The target is a bacterial HAD hydrolase family protein, possibly a single domain of it.

Target sequence: MIRVLALDVDGVLTNGEVVLDEAGRESKALFFRDIDAIFAARRKGLDVVLVTGEETPIVDAIARKLEIEHVYAGHRDKAAAVHGVSTALDVPLAQICYVGDAARDAPALELVGLGLAPADAAEEAKAAADRVLERCGGRGCVEEALRIIFAGK

Starting minibinder: QSPEEFFRERLEILERAGDDEGAMEVLEALLRLVLGRNPREYEAFRRRYRELRKRVRARERLRRELELRQ

Backbone model:
Amino acid sequence: MIRVLALDVDGVLTNGEVVLDEAGRESKALFFRDIDAIFAARRKGLDVVLVTGEETPIVDAIARKLEIEHVYAGHRDKAAAVHGVSTALDVPLAQICYVGDAARDAPALELVGLGLAPADAAEEAKAAADRVLERCGGRGCVEEALRIIFAGK
Amino acid sequence: QSPEEFFRERLEILERAGDDEGAMEVLEALLRLVLGRNPREYEAFRRRYRELRKRVRARERLRRELELRQ
């Protein structure tokens, strides 16, 4: 039974793009159905955490909007990050679901009890995942992941 | 005796017994112990863990298929 959903930010919660203005300010888009699904999942007792290689104000803003307390920022080694999630929350790897889209996510996808890759993920992530999702990053892949978790998978 | 030595001995026992789920639990502990300290050992344990996980999942799929047939 999955007790923790660990999410990469870029290419999972977002579509992997960044919009820059003339002042160099960065913007990213979130998908409201994914946001709503995360809040509904937490009301059912699922822990949701973020795993990202970036320590940026956008990541902080995303965590605040989603009301996510546990953010594992600055971890380019995604396997190490997932071990950190397991230790901090006292949850075995078998009870963690990880959603990741990039080649560097492959070691984490292989370690967790349920590894999921969005439809538009890199080939290395797809090969490492237990399932490739039908939805793309920033376009419902998190809602889809949550449906899989609550269906008992 | 160190925790690592204990878990290595326990892993051997569980593997001889064919207890894949128990071996995975012990390997998870070993992965934590060697993380960041011994990259070669970490990778060896990680590959073993992944093989066991695949084997356990394959057995679960087969069990479900047989139950549906019944």

Every structure and outcome here is computed, with each verdict resting on a predicted interface score rather than an experiment.

Trial 1 makes L35F/R53Y in the starting design, which is the first reference, and predicted affinity decreases. In the reference, the binder's loop residue Leu35 rests against target His83. Arg53, on binder helix 3, hydrogen-bonds to the target backbone at Glu110 and Val112 and forms a salt bridge with Asp130. Tyrosine cannot supply that positive charge, but the variant has no reliable pose, and either mutation could be responsible.

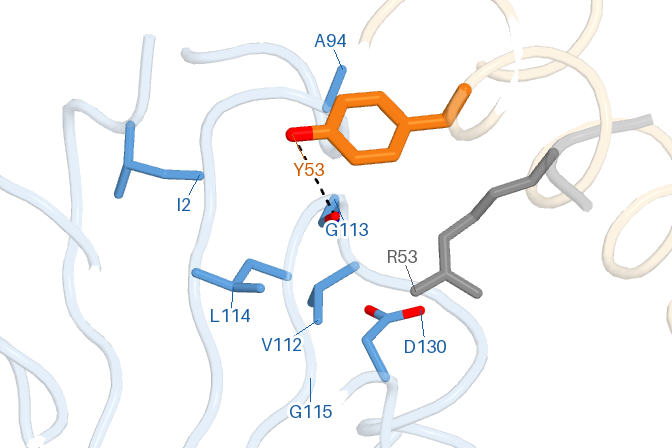
R53Y near target Val112, Gly113 and Asp130, with the old side chain in gray, the new one in orange and target residues in blue. In every panel, a dashed line is a polar contact in that particular model; some don't hold up in repeat predictions, and the text doesn't count them.

Trial 2, E28V/L31N/R46Y, is inferior by the score. On helix 2 of the reference, Glu28 lies against target Pro92 and Leu93 and hydrogen-bonds to the Leu93 backbone, while Leu31 touches target His83. Binder Arg46, on helix 3, pairs with target Glu110 and leans on Leu111. The mutations remove a hydrogen-bond acceptor, a hydrophobic side chain and a positive charge together. The model cannot place the variant with confidence, and the individual costs are unresolved.

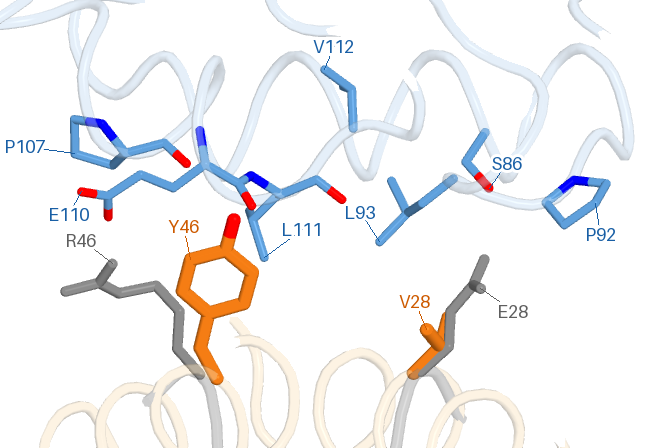
R46Y and E28V laid onto the reference pose, with target Pro92, Leu93, Glu110 and Leu111.

Trial 3 makes R53A alone, and predicted affinity decreases. A methyl group can neither donate arginine's hydrogen bonds to the target backbone nor pair with target Asp130. No dependable pose emerges, but this single mutation suggests that the long, charged side chain helps anchor helix 3.

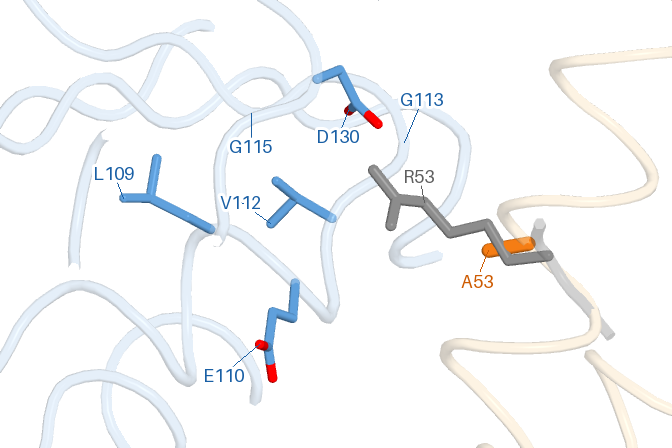
R53A beside target Glu110, Val112 and Asp130.

In trial 4, R53K, predicted affinity increases. Lysine keeps the salt bridge with target Asp130 and the backbone hydrogen bonds to Glu110 and Val112, and also reaches the backbone of Leu109. Nearby, binder Tyr49 gains a hydrogen bond to the backbone of target Leu111. A compact ammonium group probably fits this cluster of carbonyls at the end of a target helix better than arginine's flat guanidinium does. The R53K design becomes the reference.

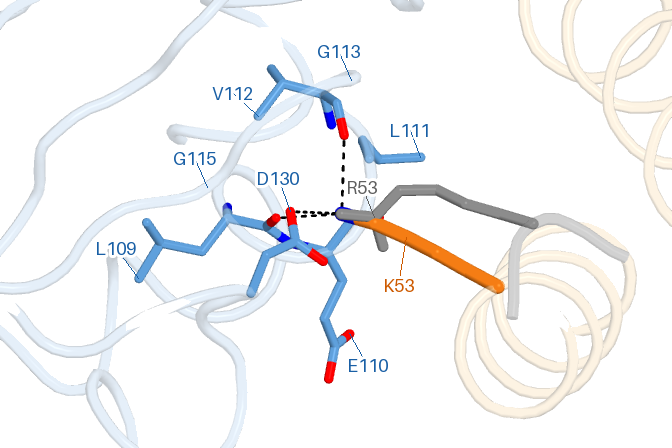
R53K among target Leu109, Glu110, Val112 and Asp130.

Trial 5 combines L31I/Y42L/R46L and is far inferior by the score. In the reference, binder Leu31 and Tyr42 both touch target His83, and the tyrosine, on helix 3, also hydrogen-bonds to it. Binder Arg46 lies along target Pro107 and Leu111 and forms a salt bridge with Glu110. Leucines can make neither polar interaction, and isoleucine changes the shape presented to His83. Any of these could matter, and the variant's placement is too uncertain to say which.

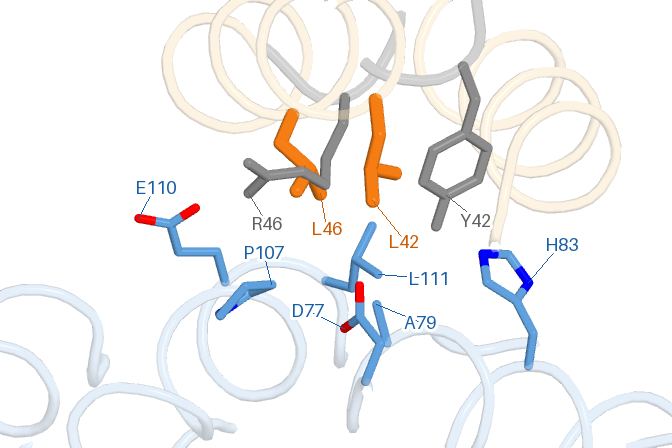
R46L and Y42L with target His83, Pro107, Glu110 and Leu111.

With E28W/L35I/R57N in trial 6, predicted affinity decreases sharply. Tryptophan replaces the carboxylate that bonds to the backbone of target Leu93, and isoleucine reshapes the loop side chain next to target His83. Binder Arg57, farther along helix 3, hydrogen-bonds to the backbone of target Gly113, which the shorter asparagine may not reach. The prediction gives no trustworthy arrangement, so the loss can only be assigned to the combination.

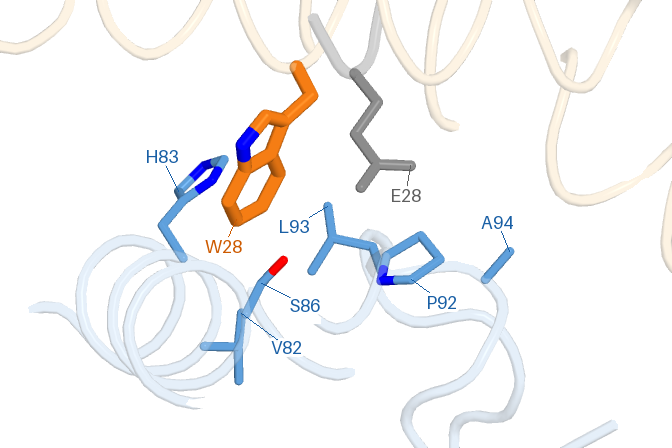
E28W near target Ser86, Pro92 and Leu93.

Trial 7 isolates E28V, which is inferior to the reference by the score. Valine could in principle keep some nonpolar contact with target Pro92 and Leu93, but its side chain cannot accept a hydrogen bond from the Leu93 backbone. That loss is a plausible cause, although there is no firm pose to confirm it.

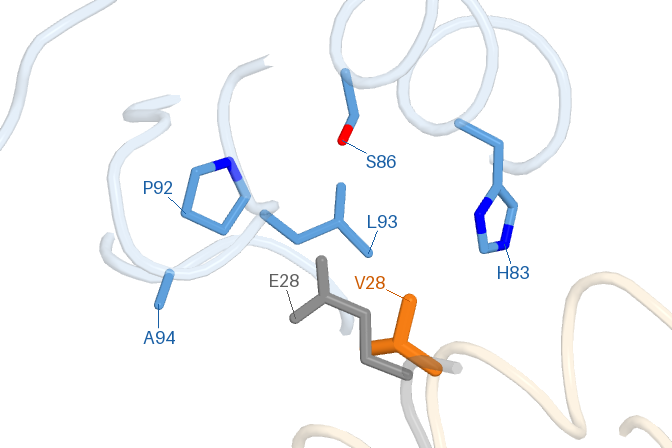
E28V alongside target Pro92, Leu93 and Ala94.

Trial 8 puts E28N at the same position, and predicted affinity decreases greatly. The model again fails to settle on a binding mode. Asparagine can form hydrogen bonds, so polarity alone appears insufficient beside target Leu93. Glutamate's charge, its reach or both may be what is missing.

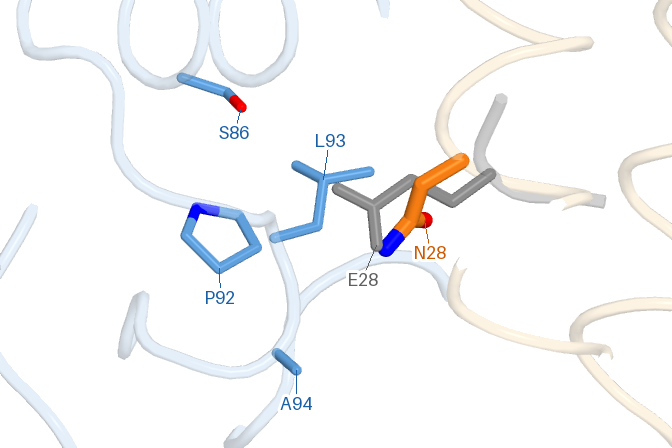
E28N with target Ser86, Pro92, Leu93 and Ala94.

Trial 9, L31M, is far superior by the score. Leucine at this helix 2 position touches only target His83, whereas methionine keeps that contact and extends to target Leu111. Its longer, unbranched and flexible side chain seems to fill the space between them, burying more nonpolar surface. L31M joins R53K in the reference.

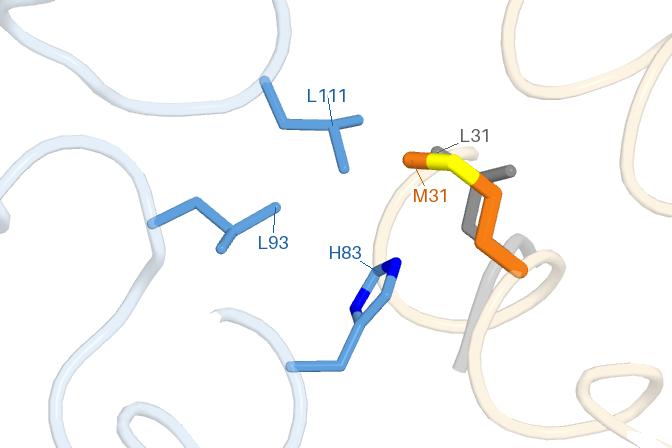
L31M with target His83, Leu93 and Leu111.

Trial 10 introduces E28D/E41A/R57K, and predicted affinity increases. Binder Asp28 keeps the backbone hydrogen bond and contact with target Leu93, while giving up the Pro92 contact and the Ser86 hydrogen bond that glutamate makes in the reference. Binder Lys57 still bonds to the backbone of target Gly113, but touches Asp130 without arginine's salt bridge. Position 41, on helix 3, has no stable target contact before or after. Elsewhere, binder Arg46 picks up a contact with target Pro107, and binder Tyr49 with target Leu93.

No single mutation can take the credit, and all three are carried forward. Still, aspartate is accommodated where the similarly sized asparagine fared badly in an earlier background, which suggests that charge matters more than length at position 28.

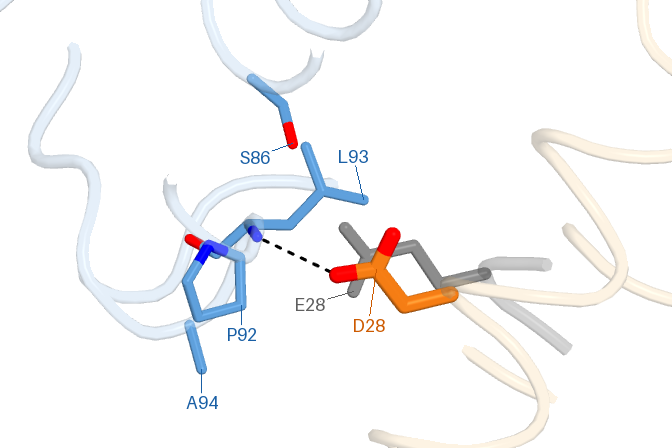
E28D next to target Ser86, Pro92 and Leu93.

In trial 11, A44R leaves predicted affinity essentially unchanged. Neither alanine nor arginine at this helix 3 position makes a lasting contact with the target, which probably explains why so large a change in size and charge is tolerated. The reference keeps Ala44.

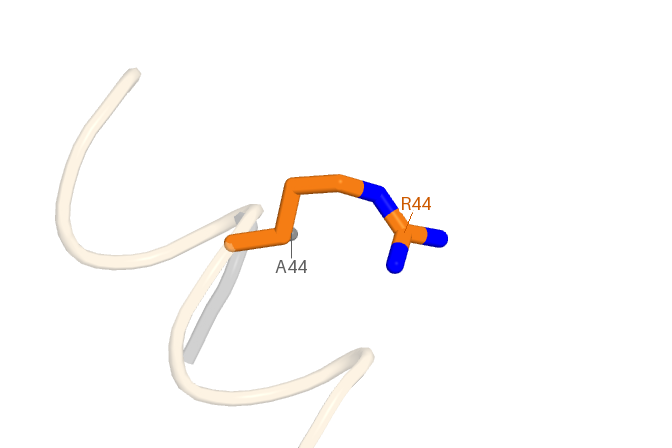
A44R, with no target residue near enough to be drawn.

Trial 12, K57Y/R64Q, brings a large decrease in predicted affinity. Binder Tyr57 loses lysine's hydrogen bond to the backbone of target Gly113 and only grazes Asp130 and Arg131. Farther along helix 3, Arg64 just brushes target Lys153, and glutamine there has no persistent partner. The lost backbone bond looks the likelier cause, though this trial does not separate the mutations.

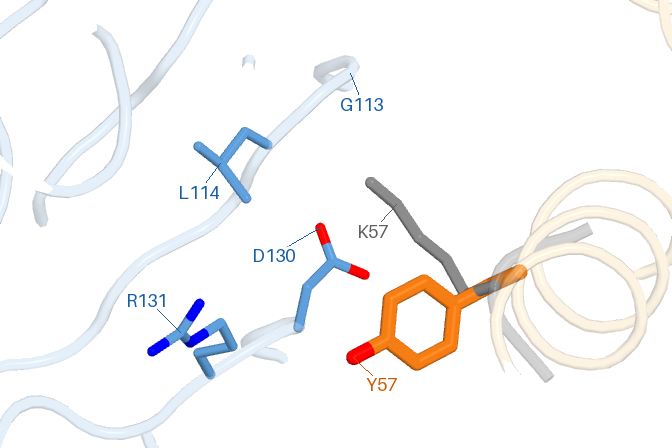
K57Y near target Gly113, Asp130 and Arg131.

Trial 13 makes E25A/R50V and is superior by the score. Position 25, on binder helix 2, has no regular target contact in either form. On helix 3, Val50 still sits against target Glu110 but lacks arginine's salt bridge to it. Binder Arg46 also loses its contact with target Pro107, and binder Tyr49 its hydrogen bond to the target's Leu111 backbone. These changes are all losses, so the contacts do not explain the gain. Both mutations enter the reference.

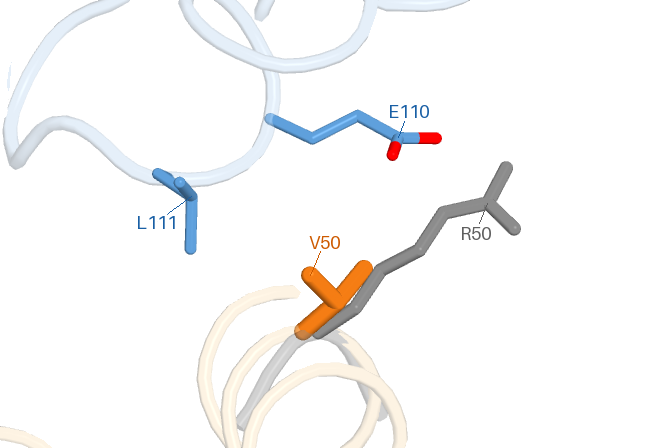
R50V beside target Glu110 and Leu111.

With D28Y in trial 14, predicted affinity decreases steeply. Tyrosine still touches target Leu93, but exchanges the hydrogen bond to its backbone for one to Ser86, and binder Arg46 gains contact with target Leu111. The new interactions apparently cannot replace a carboxylate at the Leu93 backbone, in keeping with the valine and asparagine results.

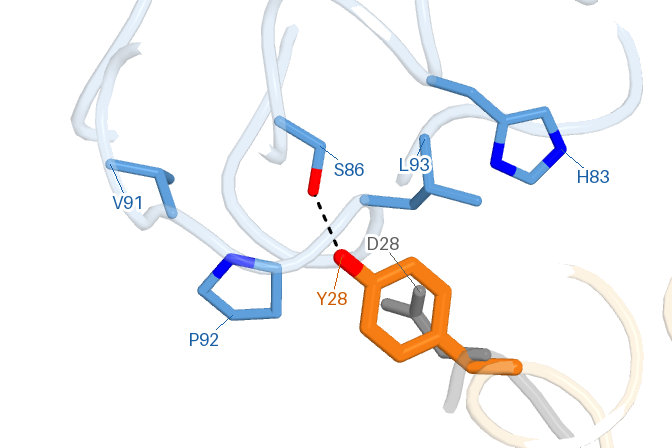
D28Y among target His83, Ser86, Pro92 and Leu93.

Trial 15, R61Q, is about level with the reference by the score. The position lies a helical turn beyond binder Lys57, and neither side chain engages the target consistently, so its charge seems to matter little. Arg61 stays.

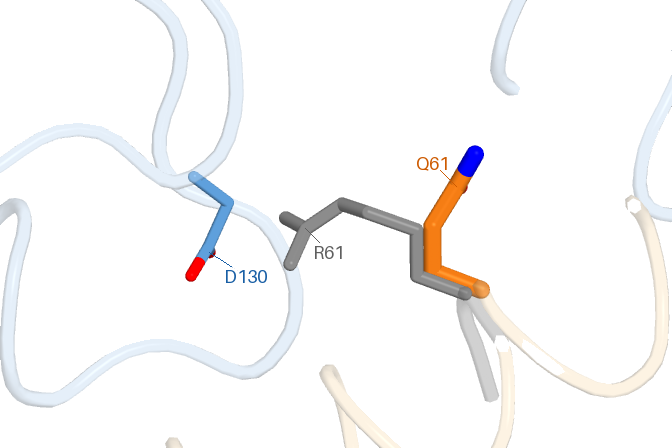
R61Q shown with target Asp130.

Trial 16 makes K57W, and predicted affinity decreases. Tryptophan lies against target Leu114 and Asp130 and hydrogen-bonds to the latter, while binder Tyr49 regains its bond to the backbone of target Leu111. As with tyrosine at position 57, however, both the positive charge and the bond to the target's Gly113 backbone are gone. They appear to be worth more than the added aromatic surface.

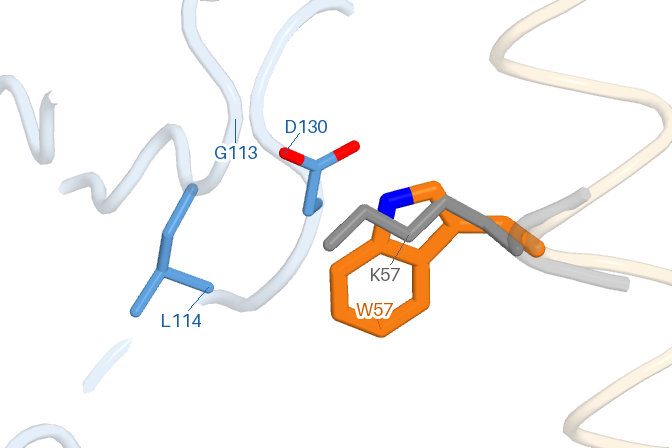
K57W with target Gly113, Leu114 and Asp130.

Trial 17, D28W/V50H/K57T, is far inferior by the score. It removes the carboxylate that meets target Leu93, puts a larger polar ring where valine touches target Glu110, and shortens the side chain that reaches target Gly113. The variant cannot be positioned reliably. Earlier results make positions 28 and 57 plausible causes, while the effect of histidine remains unknown.

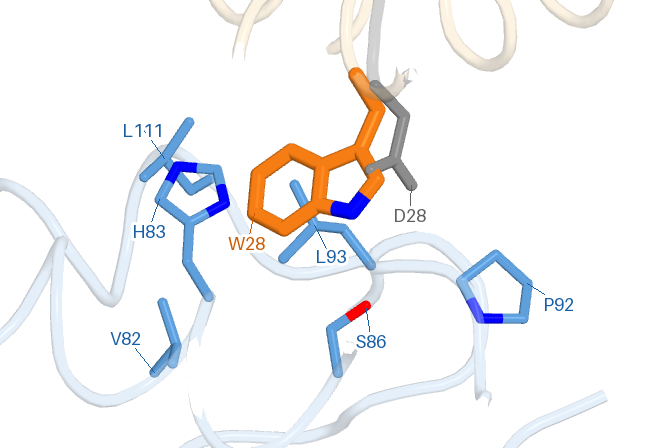
D28W laid onto the reference pose, with target His83, Ser86, Pro92 and Leu93.

The best design overall comes from trial 13 and carries E25A/E28D/L31M/E41A/R50V/R53K/R57K. It is far superior to the starting design by the score, and its interface is predicted with confidence.

Final minibinder: QSPEEFFRERLEILERAGDDEGAMAVLDALMRLVLGRNPRAYEAFRRRYVELKKRVKARERLRRELELRQ

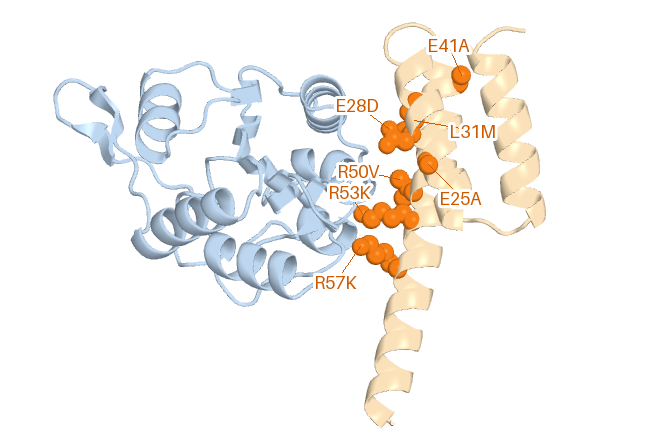
The whole final complex, with the target in pale blue, the binder in pale orange and side chains that differ from the start as orange spheres.

Against this target, the predictions favor charged side chains that hydrogen-bond to exposed backbone, arranged around a modest nonpolar patch. On binder helix 2, they favor aspartate or glutamate at position 28 for the backbone of target Leu93, and methionine at 31 to span target His83 and Leu111. On helix 3, they prefer lysine to arginine at 53, where it meets the target's Leu109, Glu110 and Val112 backbone and pairs with Asp130. Position 57 does best with a long, basic side chain that reaches the backbone of target Gly113.

The best design also retains Leu35 and Tyr42 against target His83, Arg46 paired with target Glu110, and Tyr49 over target Leu93 and Leu111, though none of these is tested alone. Valine suffices at binder position 50, and the mutations at 44 and 61 make little difference. The predictions argue against neutral residues at 28, whether small or bulky, against truncating 53, and against aromatic rings at 57, even where a ring offers new contacts in exchange for the backbone hydrogen bond.